Interviewer: The target is a GIY-YIG domain-containing protein from Pseudomonadota.

Its sequence is: MAFWTYMLKCADGHFYVGHSDNLEARVAAHQSGTIGGYTHCRRPVVLVWSEYFSKREEAIAAERQIKGWSRAKKRALIDGDWGLISRLARSRS

The starting nanobody, numbered sequentially along its chain, is: QVQLVESGGGLVQAGGSLRLSCAASGSDLSYRSVGWYRQAPGKQRELVAAITFQGFITYADSVKGRFTLSRDNAKNTVYLQMNSLKPEDTAVYYCNVPLPGTYWGQGTQVTVSS

Folding the sequences together gives this model.
Amino acid sequence: MAFWTYMLKCADGHFYVGHSDNLEARVAAHQSGTIGGYTHCRRPVVLVWSEYFSKREEAIAAERQIKGWSRAKKRALIDGDWGLISRLARSRS
Amino acid sequence: QVQLVESGGGLVQAGGSLRLSCAASGSDLSYRSVGWYRQAPGKQRELVAAITFQGFITYADSVKGRFTLSRDNAKNTVYLQMNSLKPEDTAVYYCNVPLPGTYWGQGTQVTVSS
Repeated sequence: MAFWTYMLKCADGHFYVGHSDNLEARVAAHQSGTIGGYTHCRRPVVLVWSEYFSKREEAIAAERQIKGWSRAKKRALIDGDWGLISRLARSRS
Repeated sequence: QVQLVESGGGLVQAGGSLRLSCAASGSDLSYRSVGWYRQAPGKQRELVAAITFQGFITYADSVKGRFTLSRDNAKNTVYLQMNSLKPEDTAVYYCNVPLPGTYWGQGTQVTVSS
């Protein structure tokens, strides 16, 4: 079974983090406005990062982890820059 | 639960080479971002190299051109080839899977003598 954690860039430049068992359908729903809440009023949205997991609980845990990150760490994640993510984590004591 | 076992450390003269291995159980590393970190005495743990689940690799500036990260999906193992070693590379080296959460093995000691 495939699960995904994903990040959308909203029209206002802010990031939304979620999880799904059907990434394409979930992103399309955000883009079409059939999902209310945070992304509805901030369309258009663009998928900027995702990662696959074999277990739902892993995808949920990754979502929770990334939601707590600063904007700078989320940007570094999009670039795959784990060095910068690690440096940013150290600067926040 | 993910379990990571590092190996391949040791004592080597400056300019020498070592190959570190990170073998995983409880997780398929071919679907994960995996990182190598190191911690020298009295210093904070720092990233050395990482591979994303998509296969993109990044290196710390201090090791670019000298270290090479690779992944062997058949063996569920990630490698760090360390060439042109310097005394400042002396540290305990850890591998880790940063998402979800962070789990560290016991590490493997690398000591580079001048």

Designer: Every structure and outcome here is predicted, and none comes from a measurement.

Interviewer: The first trial is Phe53Ser, in the binder's CDR2. What happens?

Designer: The variant is expected to be a much stronger binder and becomes the baseline. Phenylalanine only rests against target Glu51. Serine keeps that contact and hydrogen bonds to target Trp49 and the Ser50 backbone, suggesting that a small polar group suits this strand. CDR1 also gains hydrogen bonds to target Lys55 and Glu58.

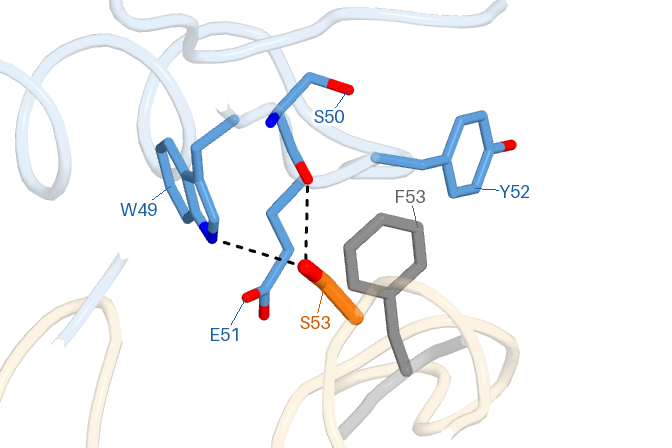
Phe53Ser is shown with the old side chain gray, the new one orange, and target Trp49, Ser50, Glu51 and Tyr52 blue. Each close-up shows one of several predicted models, with close polar atoms joined by dashes; the description keeps to bonds found in a majority of the models.

Interviewer: What about Gly101Thr, in CDR3?

Designer: A weaker binder is expected, so glycine stays. Its backbone hydrogen bonds to target Gln65, whereas threonine only grazes Gln65 and Ala61. A branched side chain may keep the loop from settling against this helix. Some hydrogen bonds appear elsewhere, but CDR1 loses those to target Lys55 and Glu58.

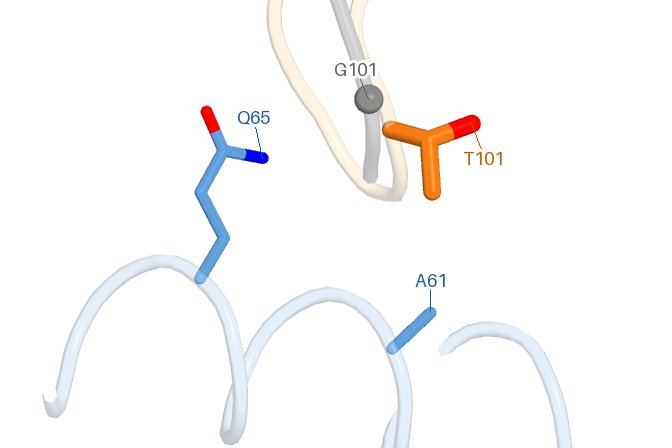
Gly101Thr is shown beside target Ala61 and Gln65.

Interviewer: And Ser33Asp in CDR1, together with Ala50Ile in CDR2?

Designer: That is expected to be a much weaker binder, and neither edit is kept. In the baseline, Ser33 hydrogen bonds to target Glu51, and both binder residues lie against target Trp82. The variant has no reliable pose. Aspartate could repel Glu51, or isoleucine could crowd Trp82, but this trial cannot separate the two.

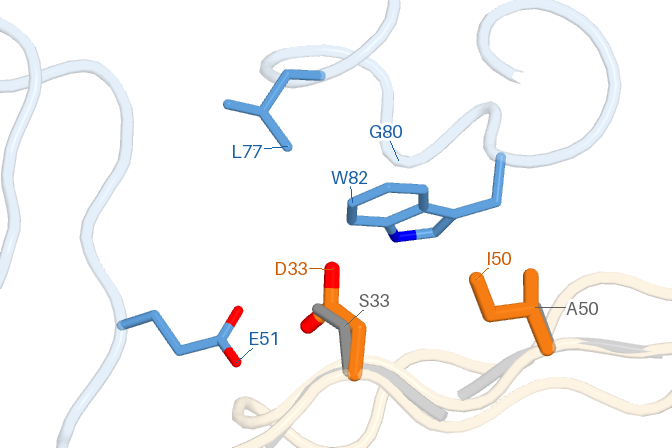
Ser33Asp and Ala50Ile are overlaid on the earlier pose, with target Glu51, Leu77, Gly80 and Trp82.

Interviewer: How does Thr58Arg, in CDR2, fare?

Designer: It is expected to give a stronger binder, and it joins the baseline. Threonine scarcely reaches target Gly80. Arginine hydrogen bonds to the backbones of target Asp79 and Gly80 and lies against Asp81, so a long side chain carrying donors seems useful. Binder Tyr37 also meets target Ser86, and binder Thr102 gains a hydrogen bond to target Gln65.

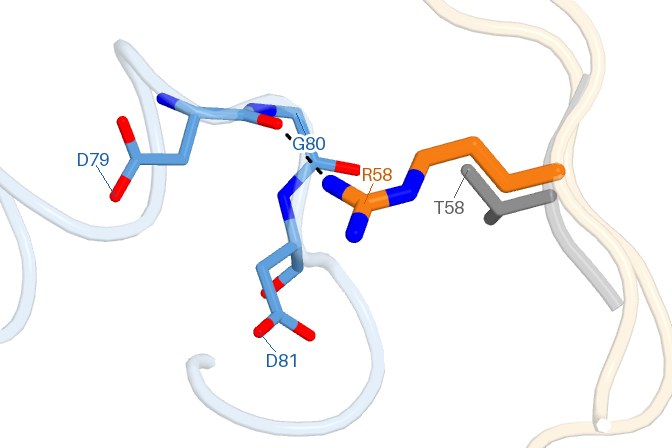
Thr58Arg is shown with target Asp79, Gly80 and Asp81.

Interviewer: What if Ser33Asn is combined with Arg58Lys?

Designer: The prediction is a much weaker binder, so the baseline stands. The variant cannot be placed with confidence, leaving its contacts unknown. Asparagine may fit poorly where serine bonds to target Glu51, and lysine may not reproduce arginine's bonds to target Asp79 and Gly80, despite having the same charge. Either edit could be responsible.

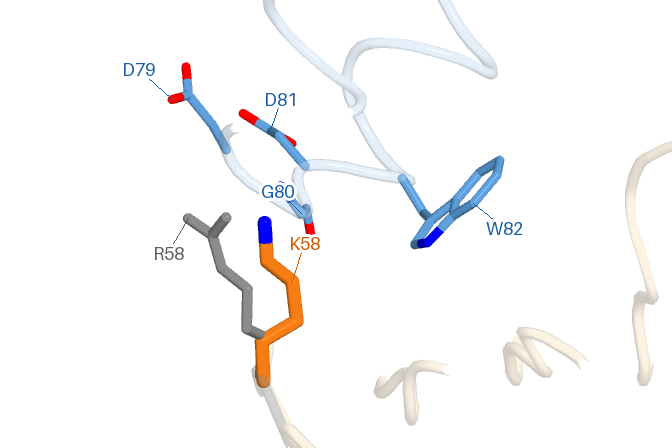
Arg58Lys is overlaid on the earlier pose, near target Asp79, Gly80, Asp81 and Trp82.

Interviewer: What does Thr102Asn do in CDR3?

Designer: It is expected to make a weaker binder and is dropped. Threonine's hydrogen bond to target Gln65 gives way to a glancing contact. Binder Ala50 and Thr52 also lose touch with target Trp82 and Gly80, respectively, so the cost may extend beyond one bond.

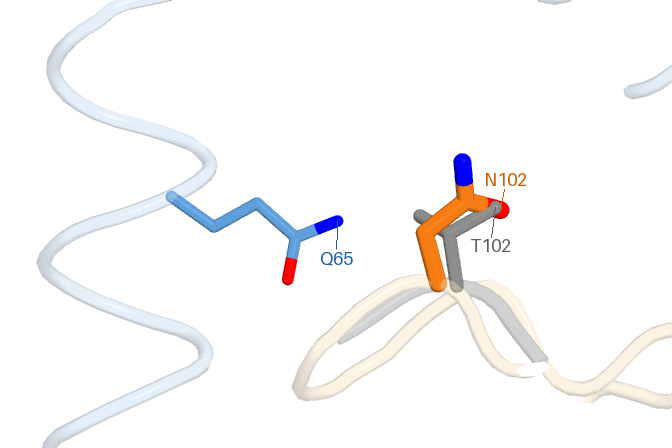
Thr102Asn is shown next to target Gln65.

Interviewer: And Gly101Asp together with Thr102Asn?

Designer: A much weaker binder is expected, and both edits are set aside. The two original residues hydrogen bond to target Gln65, while the variant has no dependable pose. It fares worse than Thr102Asn alone, which suggests that aspartate adds a penalty, perhaps through bulk or charge where glycine lets the backbone approach.

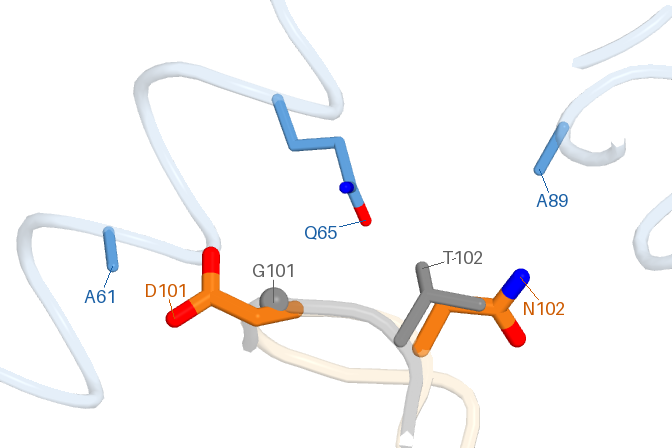
Gly101Asp and Thr102Asn are shown with target Ala61, Gln65 and Ala89.

Interviewer: What comes of Arg58Tyr?

Designer: This variant is expected to be a much weaker binder, so arginine remains. Tyrosine leans on target Gly83 and gives up the backbone bonds to Asp79 and Gly80. Binder Ser33 also loses both hydrogen bonds to target Glu51, so accommodating the rigid ring may shift the wider interface.

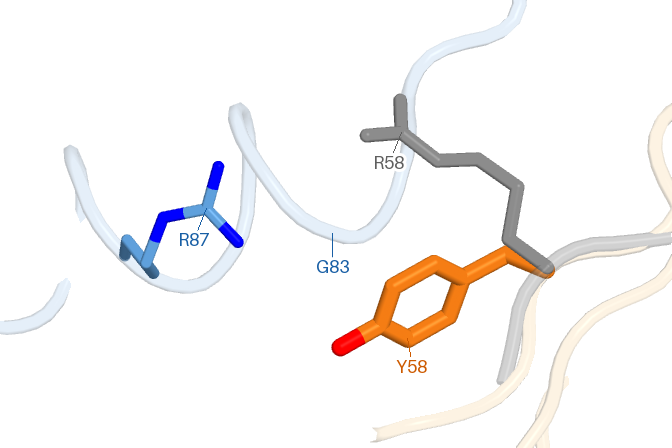
Arg58Tyr is shown with target Gly83 and Arg87, with the old binder overlaid on the new pose.

Interviewer: How about Gly26Arg in CDR1 with Thr102Ser in CDR3?

Designer: Predicted binding is about unchanged, and the baseline stays. Gly26 has only marginal contact with target Lys55 in this baseline, while Arg26 makes a backbone hydrogen bond to it. Serine loses threonine's bond to target Gln65. The effects may cancel, or both may be small.

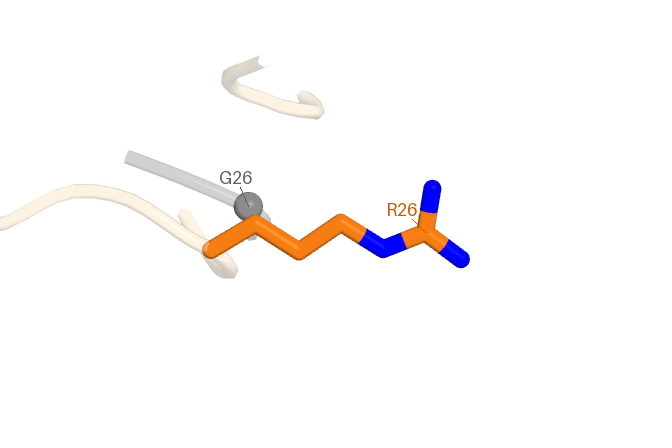
Gly26Arg is shown with no target residue near enough to draw.

Interviewer: What happens with Asp28Leu in CDR1 and Leu99Glu in CDR3?

Designer: They are expected to yield a much weaker binder and are not kept. Asp28 only skims target Ser54, but Leu99 nestles among target Trp49, Gln65, Ile66, Trp69 and Trp82. Burying a charge in that largely hydrophobic pocket is a plausible cause, although there is no trustworthy pose and neither edit is tested alone.

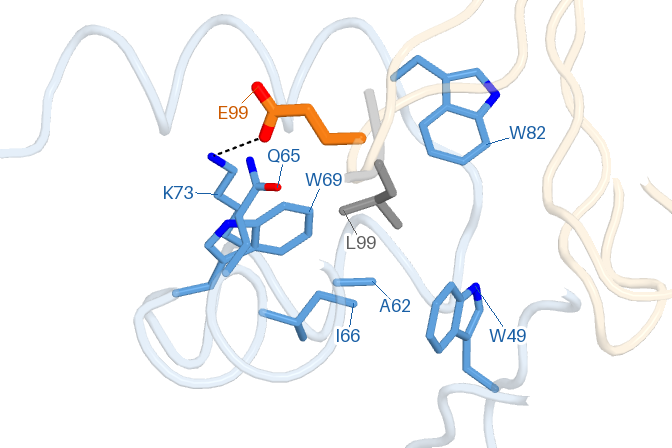
Leu99Glu is shown among target residues including Trp49, Ile66, Trp69 and Trp82.

Interviewer: And Thr52Leu in CDR2 with Pro98Val in CDR3?

Designer: The pair is expected to make a much weaker binder, so it is dropped. Leucine touches target Gly80 as threonine does. Valine keeps proline's contact with target Trp82 but loses the backbone bond to Gln65. Binder Leu99 parts from Trp82, and binder Thr102 loses its Gln65 bond. Proline may hold CDR3 in shape, though Thr52Leu could contribute.

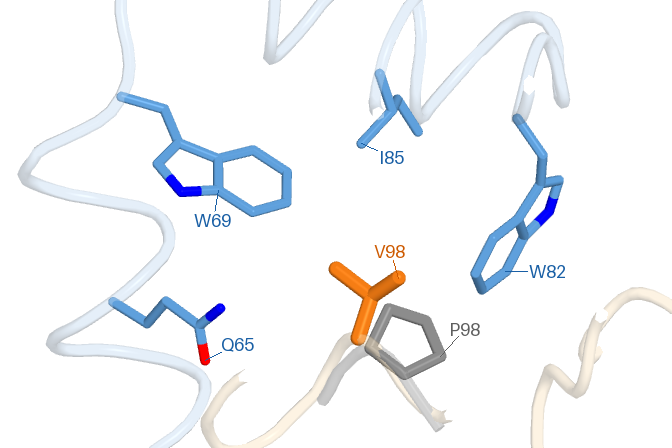
Pro98Val is shown with target Gln65, Trp69, Trp82 and Ile85.

Interviewer: What is the effect of Gln54Gly, in CDR2?

Designer: A much weaker binder is predicted, and glutamine stays. It hydrogen bonds to the backbone of target Ser50, whereas glycine makes no lasting contact. Losing that bond and loosening the loop may both matter. Binder Gln44 gains a bond to target Arg90, but several other contacts fade.

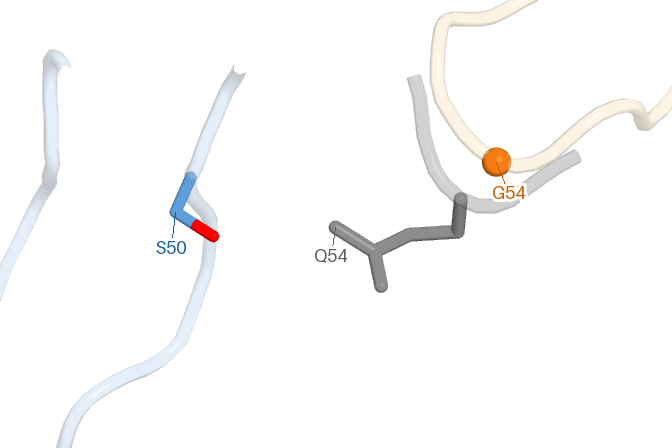
Gln54Gly is shown beside target Ser50.

Interviewer: How does Arg58Gln compare?

Designer: It is expected to be a similarly strong binder, and the baseline keeps arginine. In place of the bonds to target Asp79 and Gly80, glutamine hydrogen bonds to target Asp81 and the Trp82 backbone. This suggests that flexible reach and hydrogen bonding matter more here than positive charge.

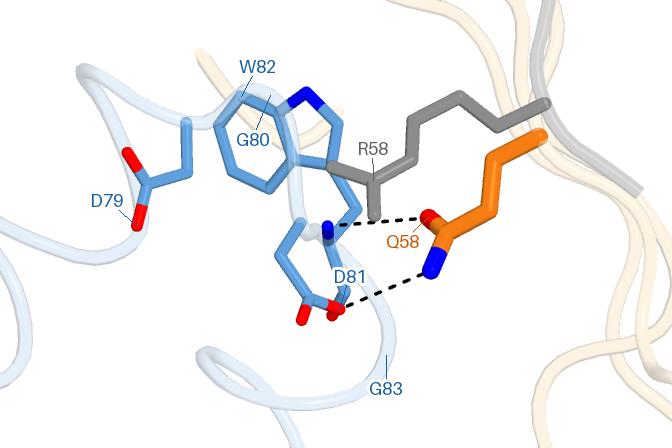
Arg58Gln is shown with the target stretch from Asp79 to Gly83.

Interviewer: What about Arg32Lys in CDR1 with Ser53His in CDR2?

Designer: That is expected to be a much weaker binder, and neither edit carries forward. Arginine forms salt bridges with target Glu51 and Glu58, while lysine keeps only the latter. Histidine retains serine's bond to the target Ser50 backbone but loses the one to Trp49. Binder Ser27 and Ser33 each lose a hydrogen bond too. Both edits remove polar contacts, so neither can be singled out.

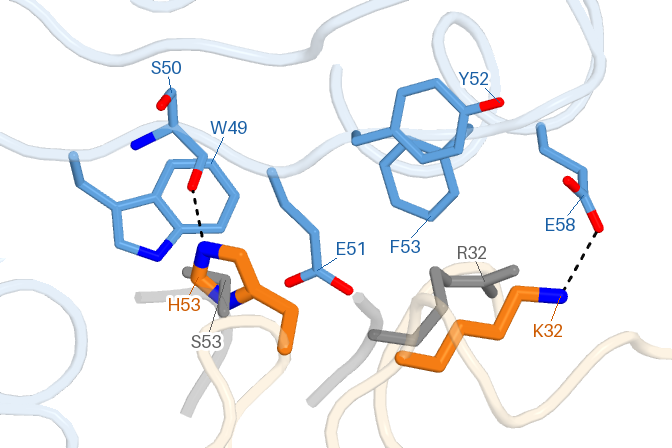
Arg32Lys and Ser53His are shown with target residues including Trp49, Ser50, Glu51 and Glu58.

Interviewer: And Ser53Ile by itself?

Designer: The expectation is a much weaker binder, so serine stays. No convincing pose emerges, but isoleucine's side chain cannot make serine's hydrogen bonds to target Trp49 and Ser50. As with phenylalanine, nonpolar bulk seems ill suited to this spot.

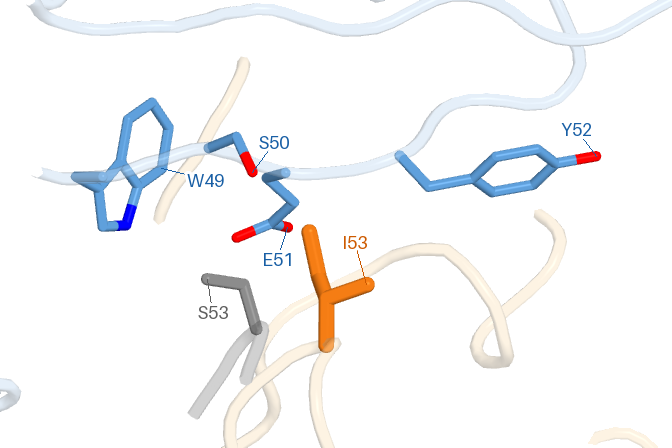
Ser53Ile is overlaid on the earlier pose, with target Trp49, Ser50, Glu51 and Tyr52.

Interviewer: What does Pro100Ser do in CDR3?

Designer: It is expected to produce a much weaker binder and is not kept. Proline fits against target Phe53, Glu58, Ala61 and Ala62, while the variant's placement is uncertain. Serine probably sacrifices both the ring's nonpolar surface and its restraint on the loop.

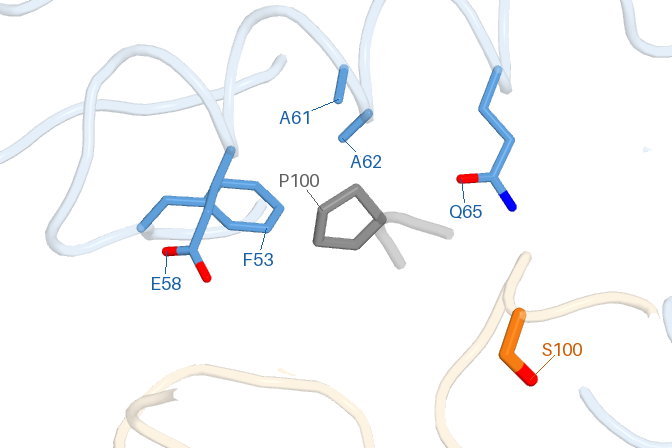
Pro100Ser is overlaid on the earlier pose, with target Phe53, Glu58, Ala61, Ala62 and Gln65.

Interviewer: How does Arg58Ile fare?

Designer: A much weaker binder is expected, leaving arginine in place. Isoleucine just brushes target Gly80, without the backbone bonds to Asp79 and Gly80, and binder Ala50 loses contact with target Trp82. It appears to lack both the reach and the polar tip that arginine and glutamine share.

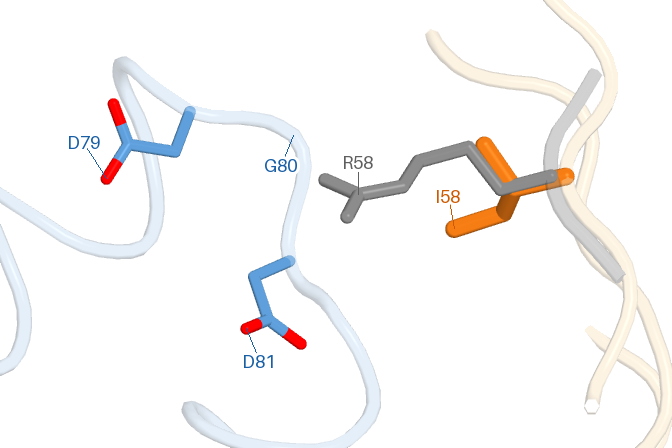
Arg58Ile is shown with target Asp79, Gly80 and Asp81.

Interviewer: What happens with Leu99Phe?

Designer: It is expected to be a much weaker binder, so leucine stays. Phenylalanine keeps most pocket contacts and adds target Glu51, Phe53 and Leu77, but loses Trp82. Binder Arg32 and Thr52 also lose packing contacts. The ring may be too large or too flat, so touching more residues need not mean a better fit.

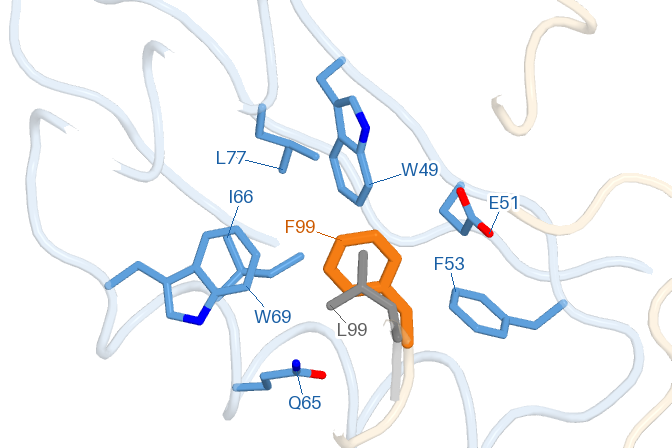
Leu99Phe is shown among target Trp49, Glu51, Phe53, Gln65, Ile66, Trp69 and Leu77.

Interviewer: And Tyr31Gly in CDR1 with Phe56Ile in CDR2?

Designer: This variant is expected to be a stronger binder, and both edits enter the baseline. Tyrosine rests on target Tyr52, whereas glycine only grazes Tyr52 and Glu51. Binder position 56 has no steady target contact before or after. The contacts do not explain the gain, and neither edit can take the credit alone.

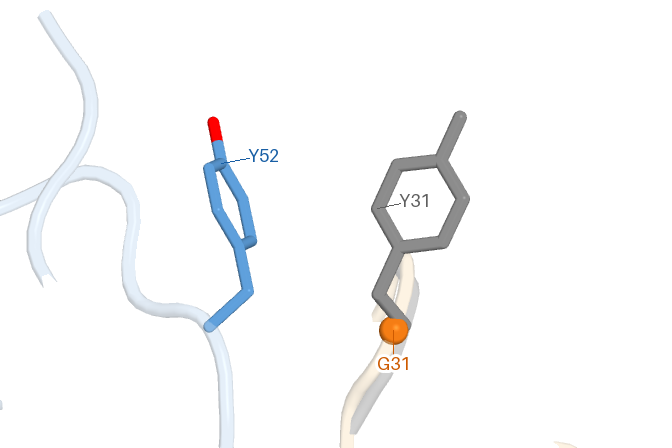
Tyr31Gly is shown beside target Tyr52.

Interviewer: Which design comes out best overall?

Designer: The one carrying Tyr31Gly, Phe53Ser, Phe56Ile and Thr58Arg. It is expected to be a much stronger binder than the start, and its interface is predicted with confidence.

Its sequence is: QVQLVESGGGLVQAGGSLRLSCAASGSDLSGRSVGWYRQAPGKQRELVAAITSQGIIRYADSVKGRFTLSRDNAKNTVYLQMNSLKPEDTAVYYCNVPLPGTYWGQGTQVTVSS

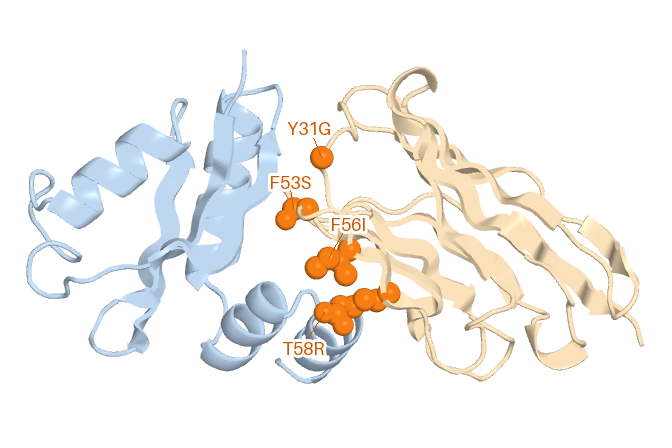
The whole final complex is shown with the target pale blue, the binder pale orange, and side chains that differ from the start as orange spheres.

Interviewer: What does this target want from a binder?

Designer: The predictions favor a CDR3 with Leu99 in the target's tryptophan-lined pocket, Pro100 against the neighboring helix, and the Pro98 and Gly101 backbones bonding to target Gln65. Along the target strand from Trp49 to Phe53, they favor polar binder residues: small serines at 33 and 53, Gln54 reaching the backbone, and Arg32 bridging target Glu51 and nearby Glu58. Binder position 58 does best with a long, flexible hydrogen bond donor, either arginine or glutamine.

They disfavor nonpolar bulk at binder position 53, tyrosine or isoleucine at 58, glycine at 54, phenylalanine at 99, serine at 100, larger residues at 101 and asparagine at 102. A charge at 99 and replacements for Arg32, Ser33 or Pro98 also look risky, though that evidence comes only from paired edits.